Biochemist: The target is a molybdopterin oxidoreductase from the Terrabacteria group, possibly one domain of it: MEKMLVCIQCPQGCKLTVSHSGEGVSVTGNKCPRGASYAQQELINPCRTLTTTVRTAFVDFPLLPVRTLGEIPLKSVFGAMGEISRLVVKKRLRPGDVVLEKLYNTDVALIATDDMTMGEKYAKGSEDYGRDGILS

The starting minibinder is: MRMREEDFTPEALERRFGKEGARAFLKALEEALERGANFGFNIEQGLFDPPPPAMVEAVRRWRRRR

Backbone model:
């Protein structure tokens, strides 16, 4: 696996190439030891935005798209998935609304990315849109 | 429980999650793809990092039908 980074440890802004082969971590492009250390930490503790769905209490909206507001450590992702899998959203949320302020063992929030209050379909329960064909 | 390429057709997703659940899945995947790299996508017992081409195609098929 190979990753390109820009070092933020000094004004030089070295372009780092960080690679992992089966035996270890290799860093090139750094002009000082700090660049190498920075790149190694990125490989040791990779982080990710987690995108998923959460269950809701609404028959007409059974799953709600959500994502982390920021990144969480990759090592925390499966624990976070466990917590999310046990949630049931019981309020109609809008994009950006907070589902959890602190996801699992992180300081990162989980937010809604879809609108459960959108328009005529969910607010009016207009499952028979074919009959009237008009949304108010 | 591991998903394969054929599990990402709109029909397969609807069987697994129901119509509205499939919509939520595809919407979440669409959001992840639009935000670019560096994301994990969770669907039940699997993490996709990065999403495979089959997921990208599922979103494209879904967009053509809605």
């Amino acid at each position: 696996m190979e990753k390109m980074l820009v070092c933020i440890q000094c004004p030089q802004g070295c372009k780092l190439t960080v690679s992992h082969s089966g035996e270890g971590v290799s860093v090139t492009g750094n002009k000082c030891p700090r660049g190498a250390s920075y790149a190694q930490q990125e490989l040791i503790n990779p982080c990710r935005t987690l995108t998923t769905t959460v269950r809701t209490a609404f028959v007409d909206f059974p799953l709600l798209p959500v994502r982390t507001l920021g990144e969480i450590p990759l090592k925390s992702v499966f624990g976070a998935m466990g917590e999310i899998s046990r949630l049931v959203v019981k309020k109609r949320l809008r994009p950006g609304d907070v589902v959890l302020e602190k996801l699992y063992n992180t300081d990162v929030a989980l937010i809604a990315t879809d609108d459960m209050t959108m328009g005529e379909k969910y607010a009016k329960g207009s499952e028979d849109y074919g009959r009237d064909g008009i949304l108010s | 429980m591991r998903m394969r390429e054929e599990d990402f057709t709109p029909e397969a997703l609807e069987r697994r999650f129901g119509k509205e659940g499939a919509r939520a899945f595809l919407k979440a995947l669409e959001e992840a793809l639009e935000r670019g790299a560096n994301f994990g996508f969770n669907i039940e017992q699997g993490l996709f990092d990065p999403p495979p081409p089959a997921m990208v195609e599922a979103v494209r098929r879904w967009r053509r039908r809605r």

All structures and binding effects here are computed predictions that await experimental testing.

What happens with A24W+N42L in the binder?

Structural biologist: A24, in the binder's second helix, rests against target L63 and P65. N42, in its first strand, hydrogen-bonds through its backbone to target T52. The variant underperforms in silico, so the starting design remains the baseline. No reliable bound arrangement emerges. Tryptophan may crowd the helix contact, but the pair doesn't separate the swaps.

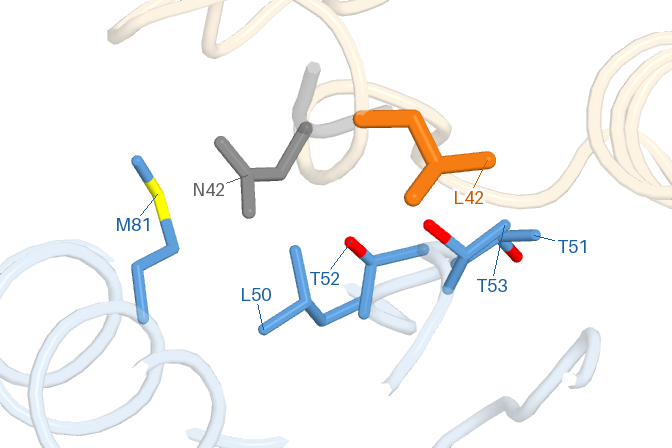
N42L on the earlier design's pose near target T52 and M81, with the old side chain gray, the new one orange and target residues blue. Only one of the repeated predictions is pictured each time, with dashes for its possible hydrogen bonds; only those that persist from model to model count as bonds in the text.

Biochemist: What about F41S?

Structural biologist: F41, in the first strand, has no consistent contact with the target. Predicted affinity is lower with serine, and the binder's placement becomes uncertain. Target contacts don't explain this; perhaps the ring supports the binder's own fold.

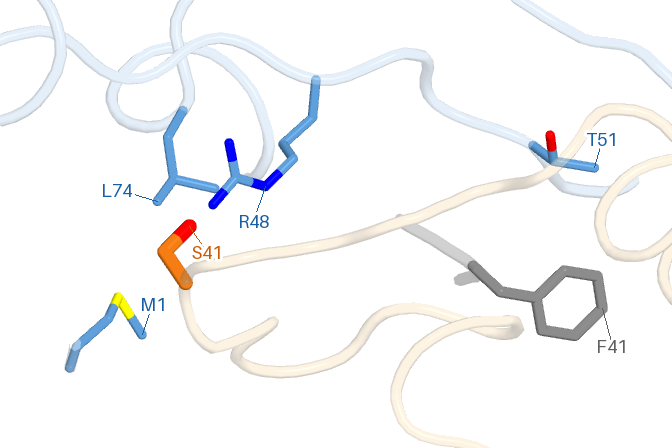
F41S on the earlier design's pose, with target R48, T51 and L74.

Biochemist: And A24S?

Structural biologist: This replaces the alanine against target L63 and P65. The variant outperforms in silico and becomes the baseline. Serine keeps both contacts and adds a hydrogen bond to the backbone of target L63. Its hydroxyl probably reaches that polar partner while taking little extra room.

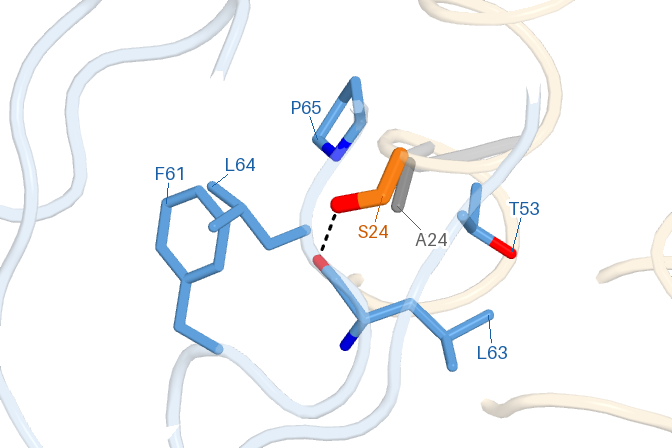
A24S with target L63, L64 and P65.

Biochemist: How does N42L do alone?

Structural biologist: In this baseline, N42 touches target M81 besides making its backbone bond to target T52. Leucine lowers predicted affinity. The M81 contact survives, but the bond disappears. Leucine has the same backbone groups, so any effect on that bond is probably indirect; a small polar side chain may simply sit better here.

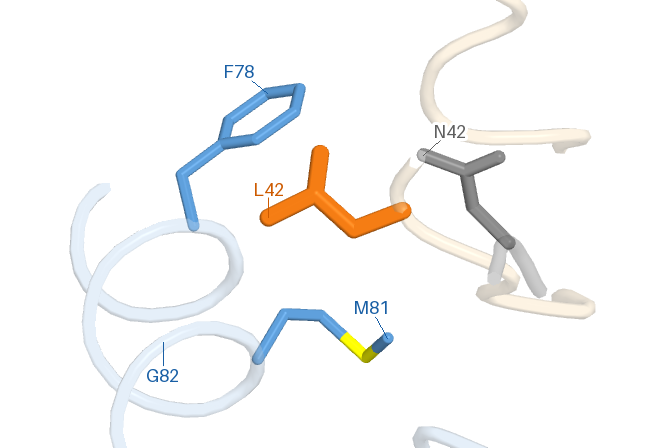
N42L near target F78 and M81, with the old binder overlaid on the new pose.

Biochemist: What does R35T do?

Structural biologist: R35, in the second helix, lies against target R67, putting two positive charges together. Predicted affinity is about the same, so arginine stays. Threonine makes no lasting contact, while binder E31 loses its contact with target T51 and binder N42 its bond to target T52. Relief from repulsion may offset those losses.

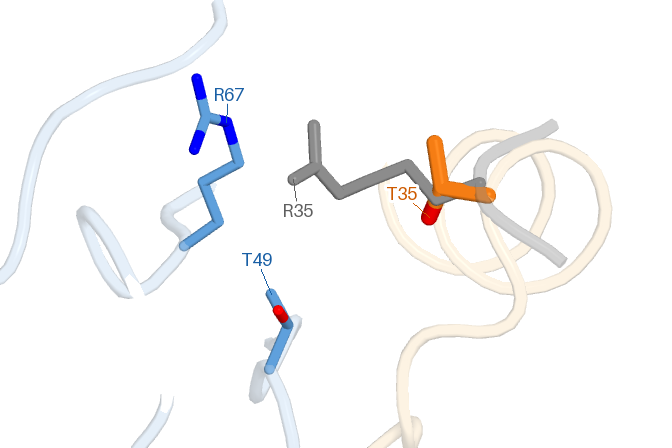
R35T with target T49 and R67.

Biochemist: And reversing a charge with D49K?

Structural biologist: D49, in a binder loop, forms a salt bridge with target R48. The variant roughly matches the baseline in silico and isn't kept. Lysine puts a positive charge beside that arginine, and the same E31 and N42 contacts vanish. Binder E31 gains a hydrogen bond to target T113, which might compensate, or the salt bridge may contribute little.

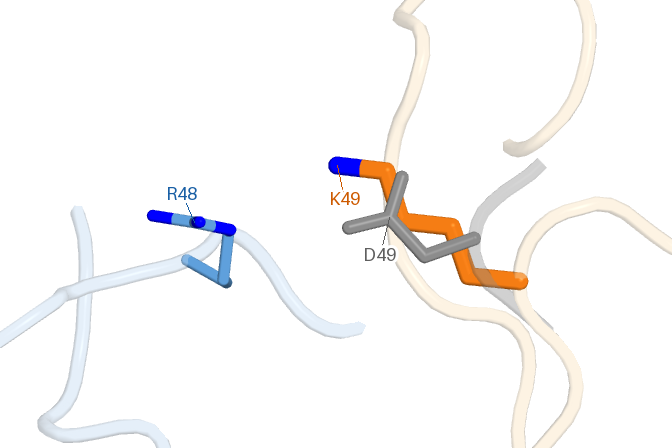
D49K with target R48.

Biochemist: How does S24E+N42H fare?

Structural biologist: S24 bonds to the target's L63 backbone and touches L63 and P65, while N42 meets target T52 and M81. Predicted affinity is far lower, with no dependable model of the complex. Glutamate may be too long and too charged for serine's niche, though histidine could contribute.

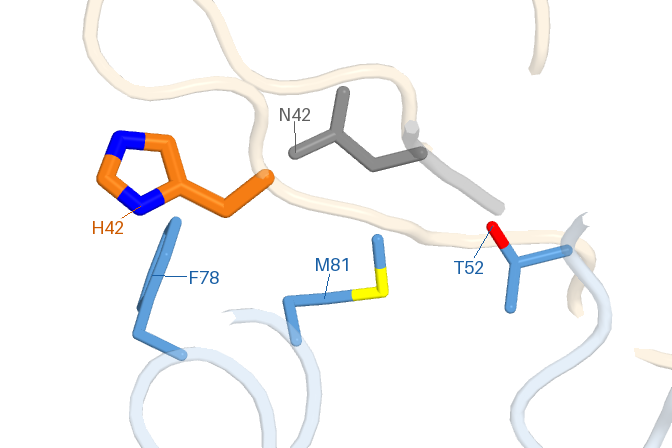
N42H on the earlier design's pose, with target T52, F78 and M81.

Biochemist: What about S24D+I43L?

Structural biologist: S24 has that bond to target L63, and I43, in the first strand, only grazes target T52 and M81. This pair underperforms heavily in silico and cannot be placed with confidence. Unlike serine, charged aspartate cannot donate a side-chain hydrogen bond, and it is costly to bury. That is a plausible cause, but I43L isn't tested separately.

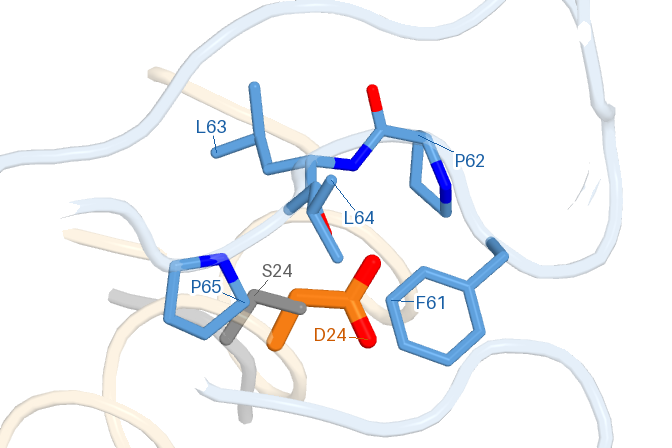
S24D on the earlier design's pose, with target L63 and P65.

Biochemist: And S24P+G40P?

Structural biologist: S24 sits against target L63 and P65, and G40 pairs its backbone with those of target T49 and T51. Predicted affinity is much lower, and no clear binding mode remains. Proline lacks the amide hydrogen used in helices and strand pairing, so either swap could be disruptive.

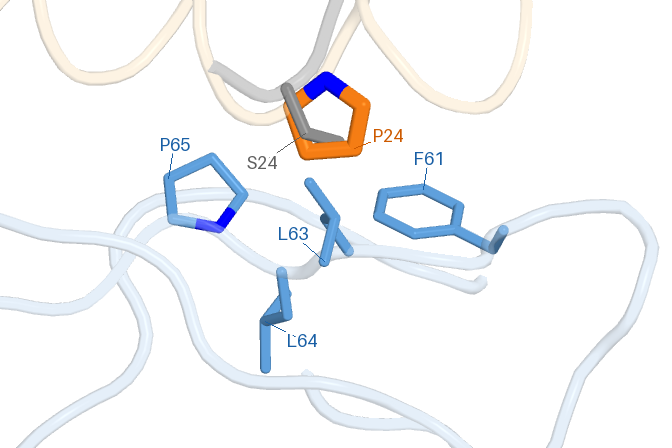
S24P on the earlier design's pose, with target L63, L64 and P65.

Biochemist: What comes of A32L?

Structural biologist: A32, in the second helix, touches target T51. Leucine underperforms in silico. It still reaches T51, but neighbouring binder E31 no longer does, suggesting that the extra bulk nudges the helix without adding a useful contact.

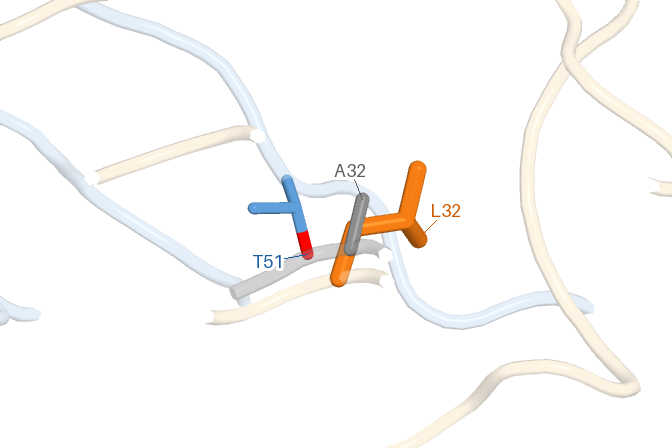
A32L with target T51.

Biochemist: How about F25L+A28L?

Structural biologist: Both lie in that helix, where F25 brushes target T53 and A28 nestles against target T52 and P65. The variant underperforms by a wide margin in silico, leaving its bound position unresolved. Leucine at 28 may hold the helix off the target, although the change at 25 could also matter.

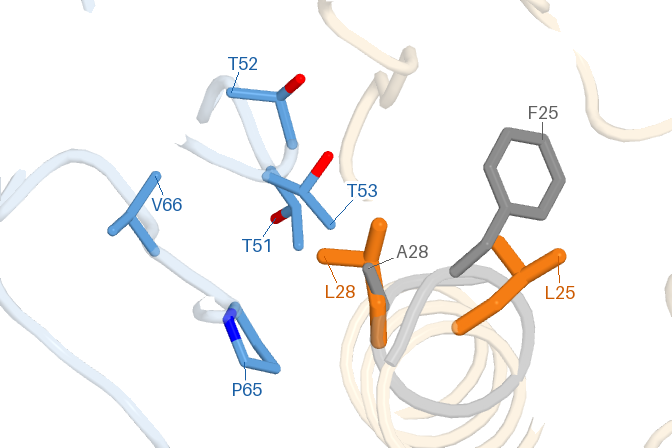
F25L+A28L with target T52, T53 and P65.

Biochemist: And F25I+N42D?

Structural biologist: Again F25 only skims target T53, while N42 contacts target T52 and M81. Predicted affinity is higher, and both swaps join A24S in the baseline. I25 now rests against target L63, and binder N38 gains a backbone hydrogen bond to target T51. D42 loses the T52 bond and scarcely reaches M81. Better hydrophobic packing by the helix may outweigh that loss, but neither swap can be credited alone.

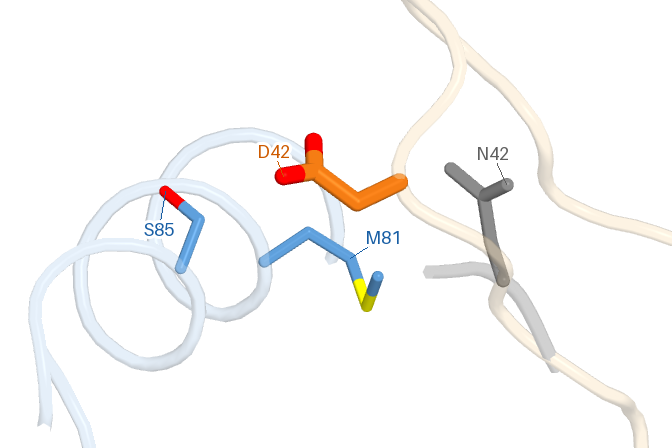
N42D near target M81 and S85, with the old binder overlaid on the new pose.

Biochemist: What happens with S24A+G40L?

Structural biologist: S24 still bonds to target L63, and G40's backbone now bonds to target T51 and T52. The pair gives far lower predicted affinity. The binder shifts, and neither new residue holds a steady contact. Binder K27 loses its salt bridge to target D114, and binder A28 leaves target T52 and P65. Alanine removes the hydroxyl favored earlier, and leucine may obstruct the strand's close approach.

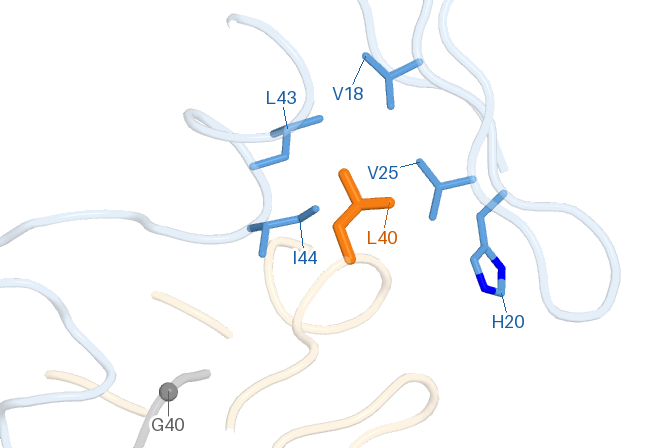
G40L with target V18, H20, L43 and I44, the old binder overlaid on the new pose.

Biochemist: What about A37D+F39M?

Structural biologist: A37, in the loop before the first strand, touches target T49. F39, within the strand, makes only glancing contact with target T51 and T52. This variant strongly outperforms in silico and becomes the baseline. Both new residues lie against target T49, and D37 also hydrogen-bonds to it.

The binder repositions: its N38 bonds to the backbone of target C47, its G40 pairs with the backbone of target T49, and its F41 meets target T51. It gives up the K27 salt bridge, A28's contact with target T52 and N38's bond to target T51. A hydrogen-bond acceptor and a more flexible hydrophobic side chain may together seat the strand better, though their separate shares are unknown.

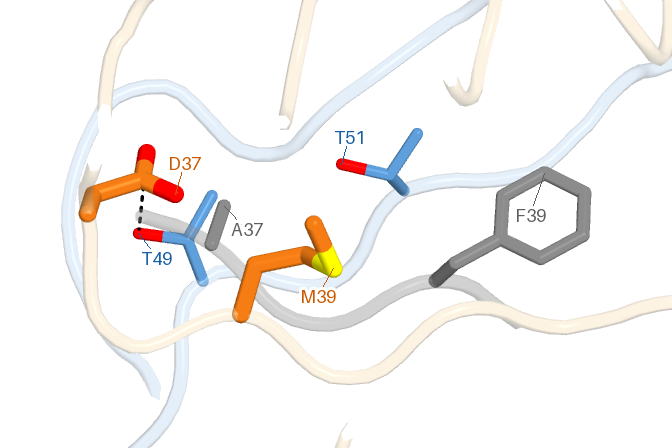
A37D+F39M with target T49 and T51, the old binder overlaid on the new pose.

Biochemist: How does E20Q+D49E compare?

Structural biologist: E20, early in the second helix, touches target P62, and D49 both leans on target R48 and forms a salt bridge with it. Predicted affinity is far lower. Yet Q20 reaches target D60, F61 and P62, E49 keeps the salt bridge, and binder F17 gains contact with target L63. Against that, position 49 stops packing against R48, binder N38 loses its bond to target C47, and binder D42 loses the bonds it makes to target T51 and T52 in the baseline. These conservative swaps may trade strand pairing for less useful contacts around the helix.

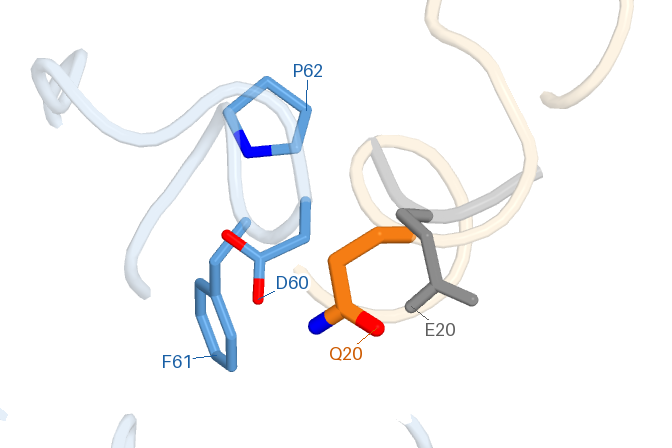
E20Q with target D60, F61 and P62.

Biochemist: And S24W?

Structural biologist: Serine fits against target L63 and P65 with its hydrogen bond intact. Tryptophan underperforms severely in silico and yields no trustworthy complex. As a single swap, it supports the inference that this position has little room.

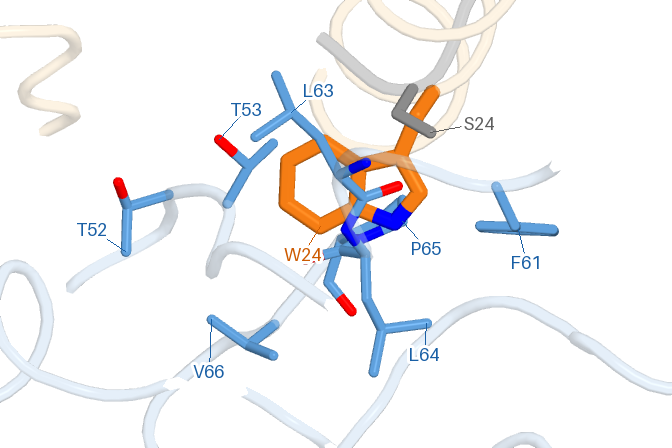
S24W on the earlier design's pose, with target T53, L63 and P65.

Biochemist: Which design is best overall?

Structural biologist: The one carrying A24S+F25I+A37D+F39M+N42D. It far outperforms the start in silico, and its interface is confidently predicted. Its sequence is: MRMREEDFTPEALERRFGKEGARSILKALEEALERGDNMGFDIEQGLFDPPPPAMVEAVRRWRRRR

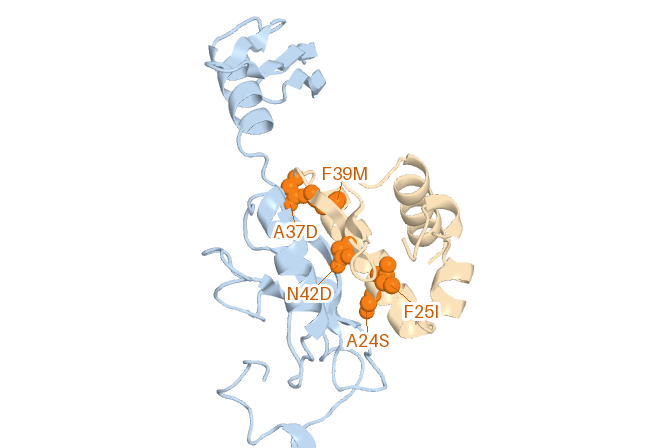
The whole final complex, with the target pale blue, the binder pale orange and side chains that differ from the start as orange spheres.

Biochemist: What does this target want from a binder?

Structural biologist: The predictions favor backbone pairing with target T49 and T51, supplied by binder N38, G40 and D42. Around it they favor glycine at 40, phenylalanine at 41, a small polar residue at 42, and aspartate at 37 together with methionine at 39 against target T49.

They also favor a helix lying close to the target. That means a small hydrogen-bonding serine at 24 for the target's L63 backbone, and alanines at 28 and 32 against target P65 and T51. Isoleucine at 25, favored together with N42D, adds hydrophobic contact with target L63. Binder L47 covers target V77, F78 and M81, though no variant tests it.

Removing the charge at binder position 35 or reversing it at 49 makes little predicted difference where tried. The predictions disfavor bulk at 24 or 32, leucine at 42 and serine at 41. From paired swaps only, they also caution against acidic residues or proline at 24, a larger residue at 28, replacing G40, and gaining helix contacts at the expense of the strand's hydrogen bonds.